The starting design is a 63-residue minibinder that lays two helices against tetratricopeptide repeat protein 9C from Amphibalanus amphitrite.

Target sequence: MAEASGTITANAKYETAFKYKQDGNEAFKAKNFKLAIRNYHKALLYIRGIDQHAVKLPAMLGNARQQRDREQRQSELTEELTGSVDALKVDTYNNLTAALLQCEDRFDLQKILEYCDEVAELSPNNQKCLFRRGQAYARAGDYEEAERCLLKARELLKEKDPAIEKLLVTCRQNLKVQHEKQRSMCRNMFGS

Starting binder: MSEEERFRRLFMEIVRDLLRRISVFKRKASRSTDPEERRELAREIAQLERELRRVQDDYNIWL

Folding the sequences together gives this model.
Amino acid sequence: MAEASGTITANAKYETAFKYKQDGNEAFKAKNFKLAIRNYHKALLYIRGIDQHAVKLPAMLGNARQQRDREQRQSELTEELTGSVDALKVDTYNNLTAALLQCEDRFDLQKILEYCDEVAELSPNNQKCLFRRGQAYARAGDYEEAERCLLKARELLKEKDPAIEKLLVTCRQNLKVQHEKQRSMCRNMFGS
Amino acid sequence: MSEEERFRRLFMEIVRDLLRRISVFKRKASRSTDPEERRELAREIAQLERELRRVQDDYNIWL
Repeated sequence: MAEASGTITANAKYETAFKYKQDGNEAFKAKNFKLAIRNYHKALLYIRGIDQHAVKLPAMLGNARQQRDREQRQSELTEELTGSVDALKVDTYNNLTAALLQCEDRFDLQKILEYCDEVAELSPNNQKCLFRRGQAYARAGDYEEAERCLLKARELLKEKDPAIEKLLVTCRQNLKVQHEKQRSMCRNMFGS
Repeated sequence: MSEEERFRRLFMEIVRDLLRRISVFKRKASRSTDPEERRELAREIAQLERELRRVQDDYNIWL
């Protein structure tokens, strides 16, 4: 066993991250969204620890020691493990975003958008990610941007999604209210 | 070693590596005379700095 010095292998970090993602899912099902968020963040930290093993250094960098270190790190990762880590990362960010949207005192539009950007880098046109963006914008009151995101998410589905359709109705109703307020303010400025 | 100590050690390990990588790219950018190379390095540095912020966020939520 190579447990000397307390170094954790990439595979061990993956298994730990997967466990925390599952713990987060269990907390989510129990509607303990703060615990879910905490566990998803634990999973993400372990995932980031795995990313250390995939160091991207320019091939012409440095001395022989740096070159040997890079080769050693790369030999610890396989294409199979990398694919599994990417899938776990996508799942964890999507679930984290869902938990943030459920938790009133943890909502942060900019963080949710950043997490969705991470997902989009790994899984372009991810339907769930576009839906989460739309939810976040709608909750922040930016109904124009929410509608744009939701329409893109709808295009990716072959069947109607009741959640998307319901939120689109809400966005459009709120846009009408905002438009009427603007018109009312214009009338008051020019009218009697 | 407790879960808390393992988590703290992992955090410090990640931060140390990110800072090292940022330092390497900043030095290369300061010595580069190729505008396209400098732009590419700036993008890489910005990405690493975003990752550092996310690592800090993950750790702070744990606390």

The binder's first helix sets F7, L10 and I14 along the target's L45 and its neighbours. The second brings E51, R54, V55 and D58 around the target's R48, while I61 rests on the target's H41. All structures and outcomes here come from computational prediction, not measurement. Each round modifies the best design so far, called the reference.

## Round 1: I14V, D57S

Binder I14 lies against the target's L45, R48 and G49, and binder D57 forms a salt bridge with the target's K111. With both substitutions, the binder is predicted to perform like the reference, which stays. Valine retains the target's L45 and R48. Serine hydrogen-bonds to K111, and binder D58 switches its salt bridge from R48 to that lysine, perhaps compensating.

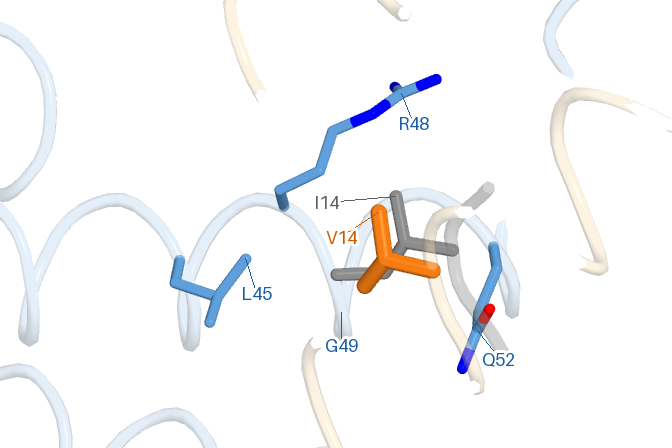
I14V beside the target's L45, R48 and G49, with the old side chain gray, the new one orange and target residues blue. Each close-up shows one of several predicted models, with close polar atoms joined by dashes; the description keeps to bonds found in a majority of the models.

## Round 2: K28M, D57N

Binder K28 has no lasting target contact, while D57 pairs with the target's K111. With these substitutions in place, predicted binding is about the same, and neither is kept. Methionine finds no partner, and asparagine hydrogen-bonds to the target's K111 and Y115. A neutral polar group apparently suffices at 57.

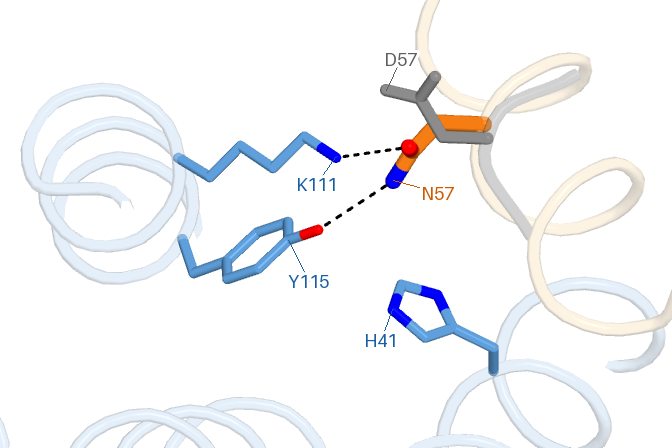
D57N with the target's H41, K111 and Y115.

## Round 3: F7Y, F11L, K28L, E51I

Binder F7 covers the target's K42, L45 and Y46, F11 grazes L45, K28 is free, and E51 pairs with R48. Together the substitutions are expected to weaken the complex, and are dropped. The new leucines make contacts, but tyrosine loses the target's Y46, and the salt bridges to its R48 and K13 disappear. Those losses may outweigh the added packing.

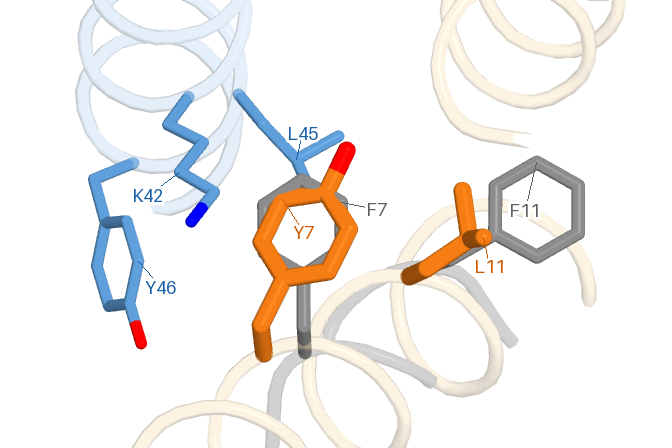
F7Y and F11L with the target's K42, L45 and Y46.

## Round 4: E3K

Binder E3 packs against and hydrogen-bonds to the target's Y20, and forms a salt bridge with its K42. For this variant, binding is expected to decrease, so E3 stays. Lysine holds neither partner and the binder shifts. The charge reversal probably removes an anchor by putting one lysine near another.

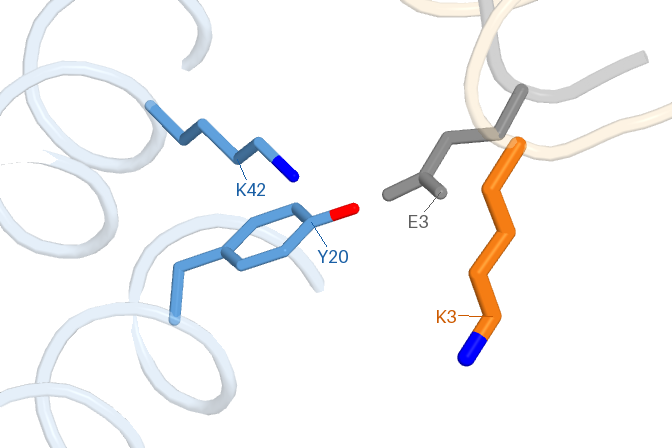
E3K with the target's Y20 and K42.

## Round 5: L10V, R54Q

Binder L10 sits on the target's L45 and Y46, while R54 lies along R48 and pairs with E118. Introducing both substitutions increases predicted affinity, making this the reference. Valine keeps leucine's partners and glutamine hydrogen-bonds to the target's R48. The binder resettles, with R6, F11 and I61 gaining the target's I8, L45 and R38, respectively, although E51 loses its salt bridge. Less bulk at 10 or less positive charge beside R48 could be responsible.

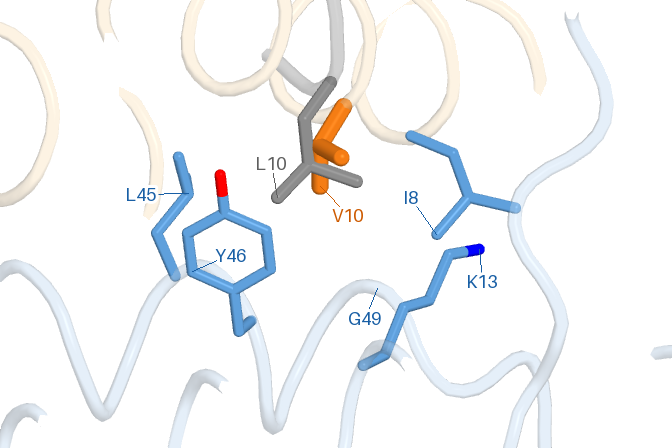
L10V with the target's I8, L45 and Y46.

## Round 6: M1K, R6Y, E13D, I61L

Binder M1 is free, R6 touches the target's I8, E13 pairs with K13, and I61 rests on R38 and H41. These substitutions appear to leave predicted affinity far lower, and are discarded. No reliable binding arrangement emerges, so contacts cannot tell us which change matters.

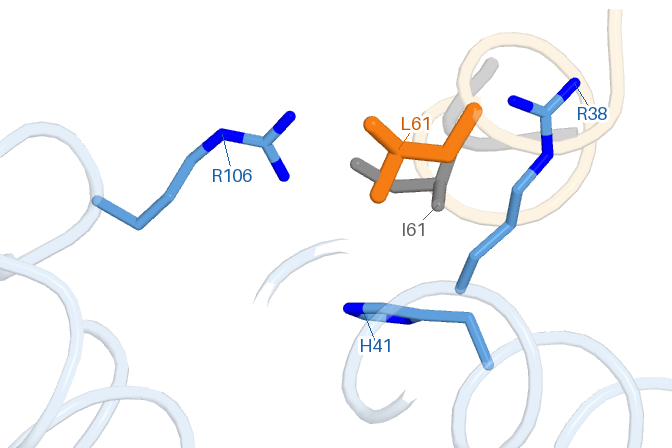
I61L with the target's R38 and H41.

## Round 7: M1R, F11M, E51V, D58G

Binder M1 and E51 lack steady partners, F11 packs against the target's L45, and D58 engages H41, L45 and R48. This variant is predicted to underperform the reference badly and is set aside. Its placement is uncertain. Glycine removes a well-connected side chain and tends to destabilize helices, making it a suspect, though an unproven one.

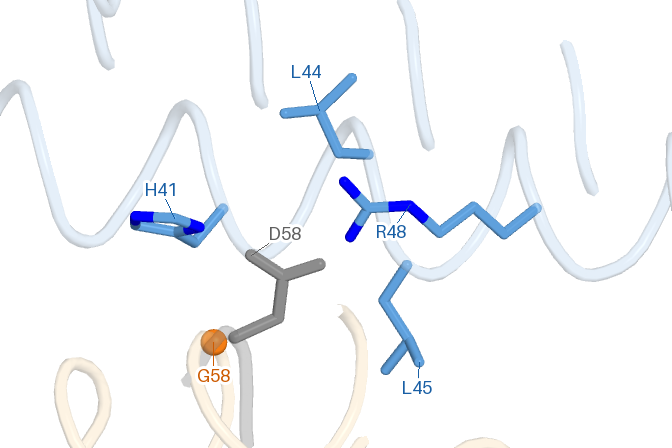
D58G with the target's H41, L45 and R48.

## Round 8: E13P, D17L, R21I, I61Q

Binder E13 pairs with the target's K13 and I61 contacts R38 and H41, while D17 and R21 have no stable partners. With these changes, modelled binding is much worse, and the reference stands. Again the binder cannot be placed with confidence. Proline may disrupt the first helix, but the other substitutions could also contribute.

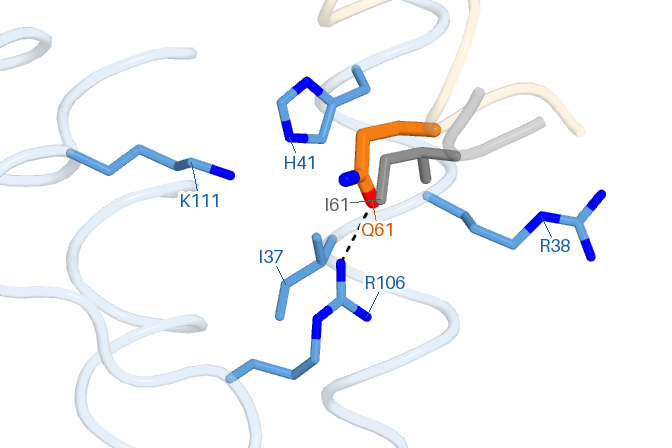
I61Q with the target's R38 and H41.

## Round 9: R21Q

Binder R21 makes no persistent contact with the target. Replacing it with glutamine is expected to weaken the complex, so arginine stays. Glutamine reaches the target's L57, while distant binder E3 loses its packing against the target's Y20. These contacts do not readily explain the decline.

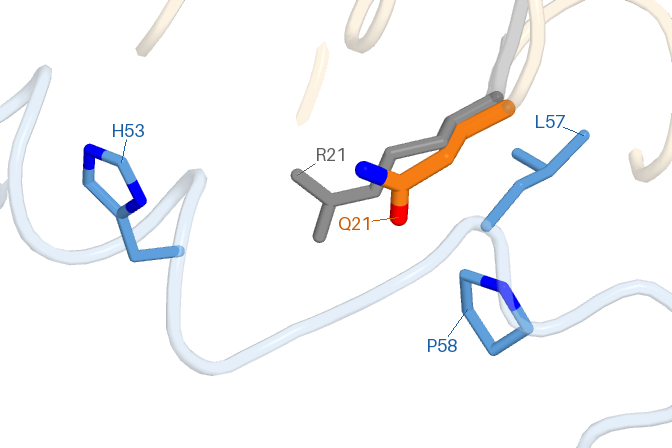
R21Q with the target's H53, L57 and P58.

## Round 10: V10F, I14F

Binder V10 touches the target's L45 and Y46, and I14 touches L45, R48 and G49. With both enlarged, binding is expected to fall sharply, and the pair is dropped. The rings keep those partners and add the target's K13 and Q52, but the binder shifts and its E13 loses its salt bridge. Their combined bulk probably keeps the helix from seating as before.

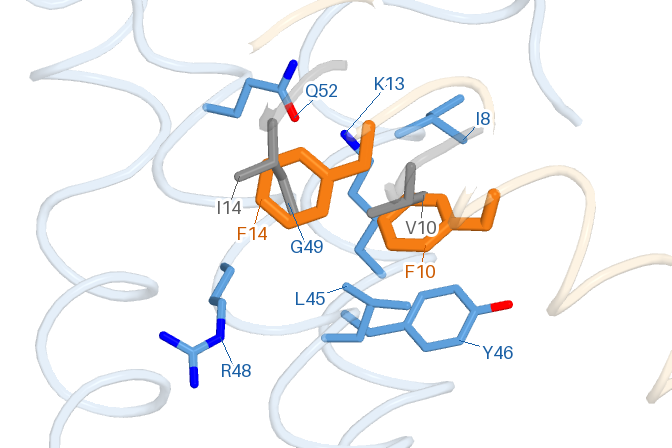
V10F and I14F with the target's L45, Y46, R48 and G49.

## Round 11: R9A, V10A, D58W, N60R

Binder R9 hydrogen-bonds to the backbone of the target's G6, V10 contacts L45 and Y46, D58 engages H41, L45 and R48, and N60 is free. Introducing the set leaves predicted affinity about unchanged, so it is not kept. Tryptophan spreads across the target's H41, L44, L45 and Y115, hydrogen-bonding to the last. The alanines give up G6 and L45, and in the shifted complex binder Q54 and V55 release R48. Gains and losses may cancel.

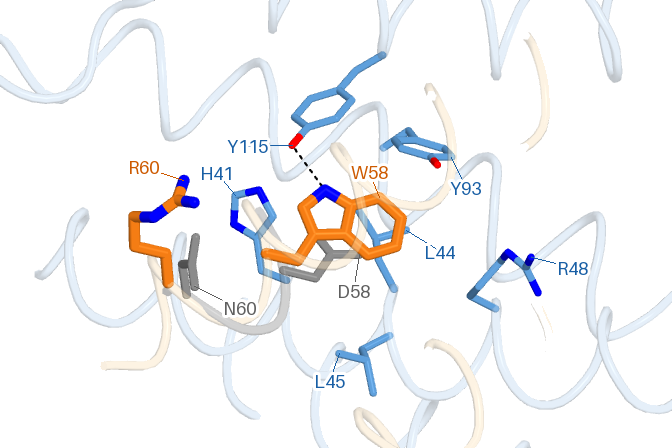
D58W and N60R with the target's H41, L44, L45 and Y115.

## Round 12: I14L, D57E

Binder I14 lies over the target's L45, R48 and G49, and D57 pairs with K111. These substitutions seem to leave predicted affinity where it was, and the reference holds. Leucine adds the target's Q52, while glutamate keeps the salt bridge and reaches H41 and Y115. Both positions apparently tolerate conservative changes, with no net gain from the extra contacts.

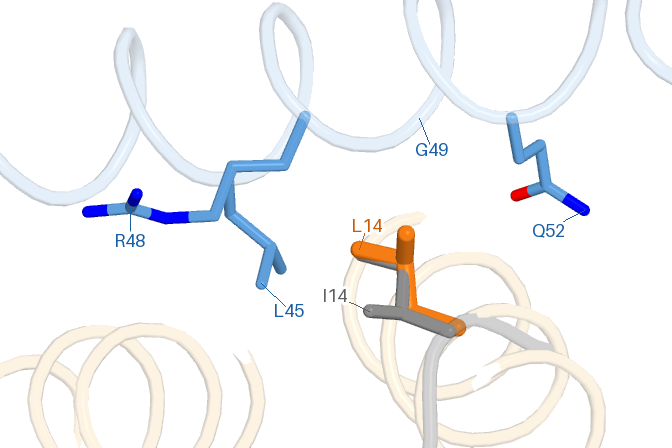
I14L with the target's L45, R48, G49 and Q52.

## Round 13: Q54E

Binder Q54 hydrogen-bonds to the target's R48. The glutamate variant is predicted to underperform the reference, so glutamine stays. Glutamate forms a salt bridge with R48 but also sits near the target's E118. At a site bordered by both charges, repulsion plausibly outweighs the new attraction.

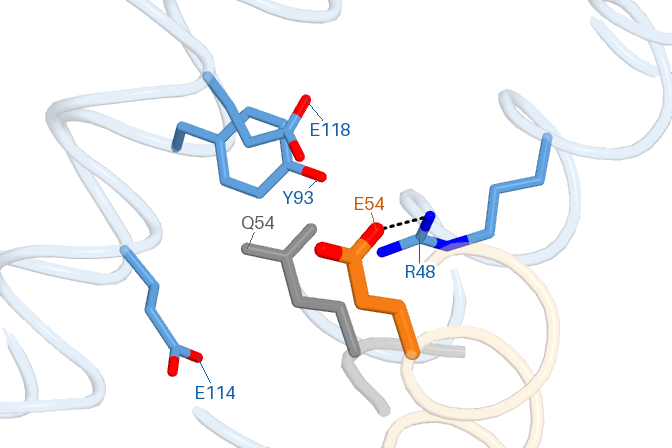
Q54E with the target's R48, E114 and E118.

## Round 14: I14T

Binder I14 still packs against the target's L45, R48 and G49. With threonine in place, the binder is predicted to bind better and becomes the reference. Threonine touches the target's Q52 instead, while binder Q54 gains packing on R48 and D58 on L44. Size alone is an unlikely explanation, since the valine-containing variant was level. A small, partly polar residue may better suit these polar neighbours.

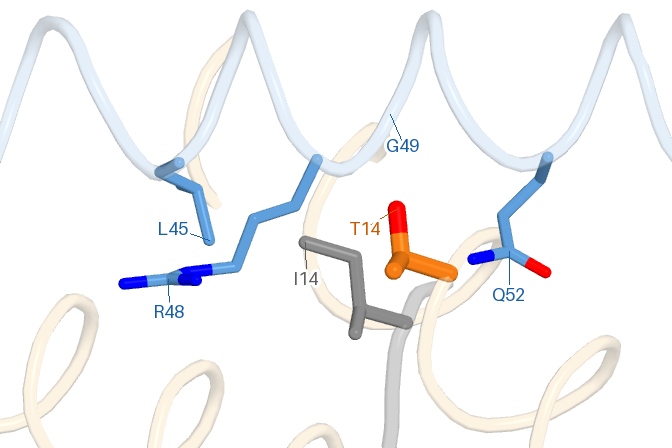
I14T with the target's L45, R48, G49 and Q52.

## Round 15: E3L, D17E, R20V, Q54E

Binder E3 holds the target's Y20, D17 now engages Q52 and R73, R20 sits near the like-charged R70, and Q54 contacts R48. The substitutions are expected to weaken the complex greatly and are discarded. Leucine only brushes the target's Y20 and Y46, and positions 17 and 20 have no steady partners. Binder E54 pairs with R48 but faces the target's E114 and E118. Lost anchoring and acidic repulsion would fit rounds 4 and 13.

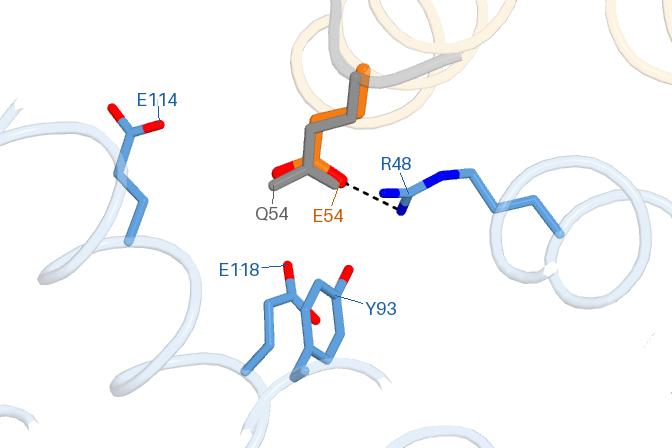
Q54E with the target's R48, E114 and E118.

## Round 16: F11I, V55A

Binder F11 rests on the target's L45, and V55 on its R48. For this variant, binding is expected to drop steeply, so neither change survives. Isoleucine still meets L45, but alanine scarcely reaches R48. The binder shifts, gaining the target's D51 and H53 while losing the hydrogen bond to Y20 and packing on Y46 and L44. Shrinking both side chains probably undermines the central packing.

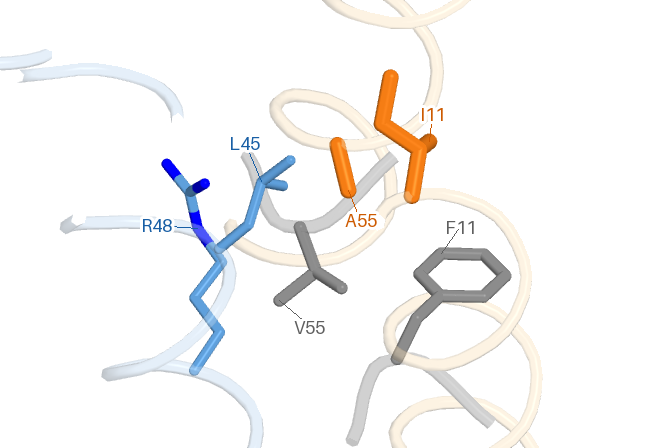
F11I and V55A with the target's L45 and R48.

## Round 17: D17S, V24S, F25W, D58F

Binder D17 engages the target's Q52 and R73, V24 touches P58 and M60, F25 is free, and D58 contacts H41, L44, L45 and R48. Introducing these substitutions increases predicted affinity, and all are kept. The serines make little contact, but tryptophan lies against the target's L57, L61 and Q66, and phenylalanine against its H41, L44, L45, Y93 and Y115. Binder R21 and E51 gain salt bridges to the target's D51 and R48, respectively. Covering these largely hydrophobic patches probably helps, though no substitution is isolated and the earlier variant with tryptophan at 58 only drew level.

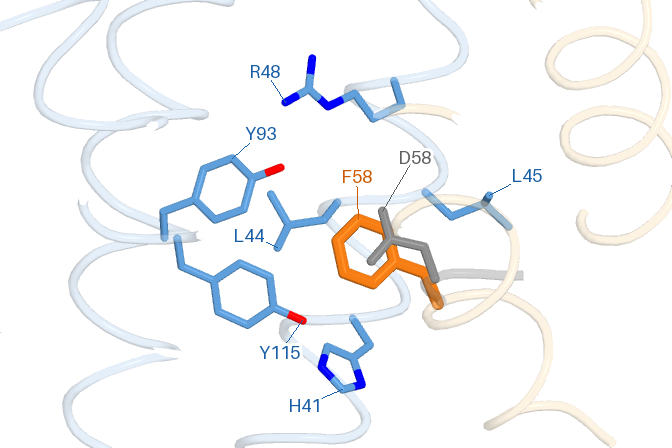
D58F with the target's H41, L44, L45, Y93 and Y115.

## The final design and what the target wants

The best design is that of round 17, carrying L10V, I14T, D17S, V24S, F25W, R54Q and D58F. It has a confidently modelled interface and is predicted to bind far better than the start.

Final binder: MSEEERFRRVFMETVRSLLRRISSWKRKASRSTDPEERRELAREIAQLERELRQVQDFYNIWL

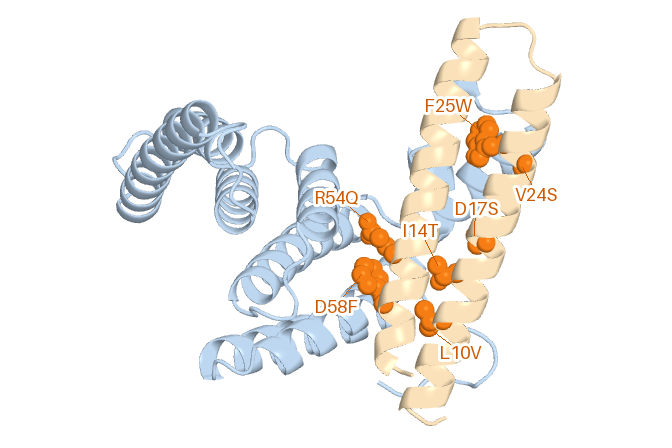
The final complex, with the target pale blue, the binder pale orange and side chains that differ from the start as orange spheres.

The predictions favor hydrophobic cover around the target's L45 and Y46, supplied by binder F7, F11 and V55, with compact valine at 10 and threonine at 14. They also favor a design with phenylalanine at 58, against the target's H41, Y93 and Y115, and tryptophan at 25, against its L57 and L61, though that evidence is shared among several substitutions.

Around this core, the predictions favor glutamate at binder position 3 for the target's Y20 and K42, arginine at 21 near its D51, and neutral glutamine at 54, which ends up hydrogen-bonded to its Y93, E114 and E118. Position 57 accepts various polar residues. The clearest things to avoid are a positive charge at 3, an acid at 54, paired aromatics at 10 and 14, and shrinking 11 and 55 together.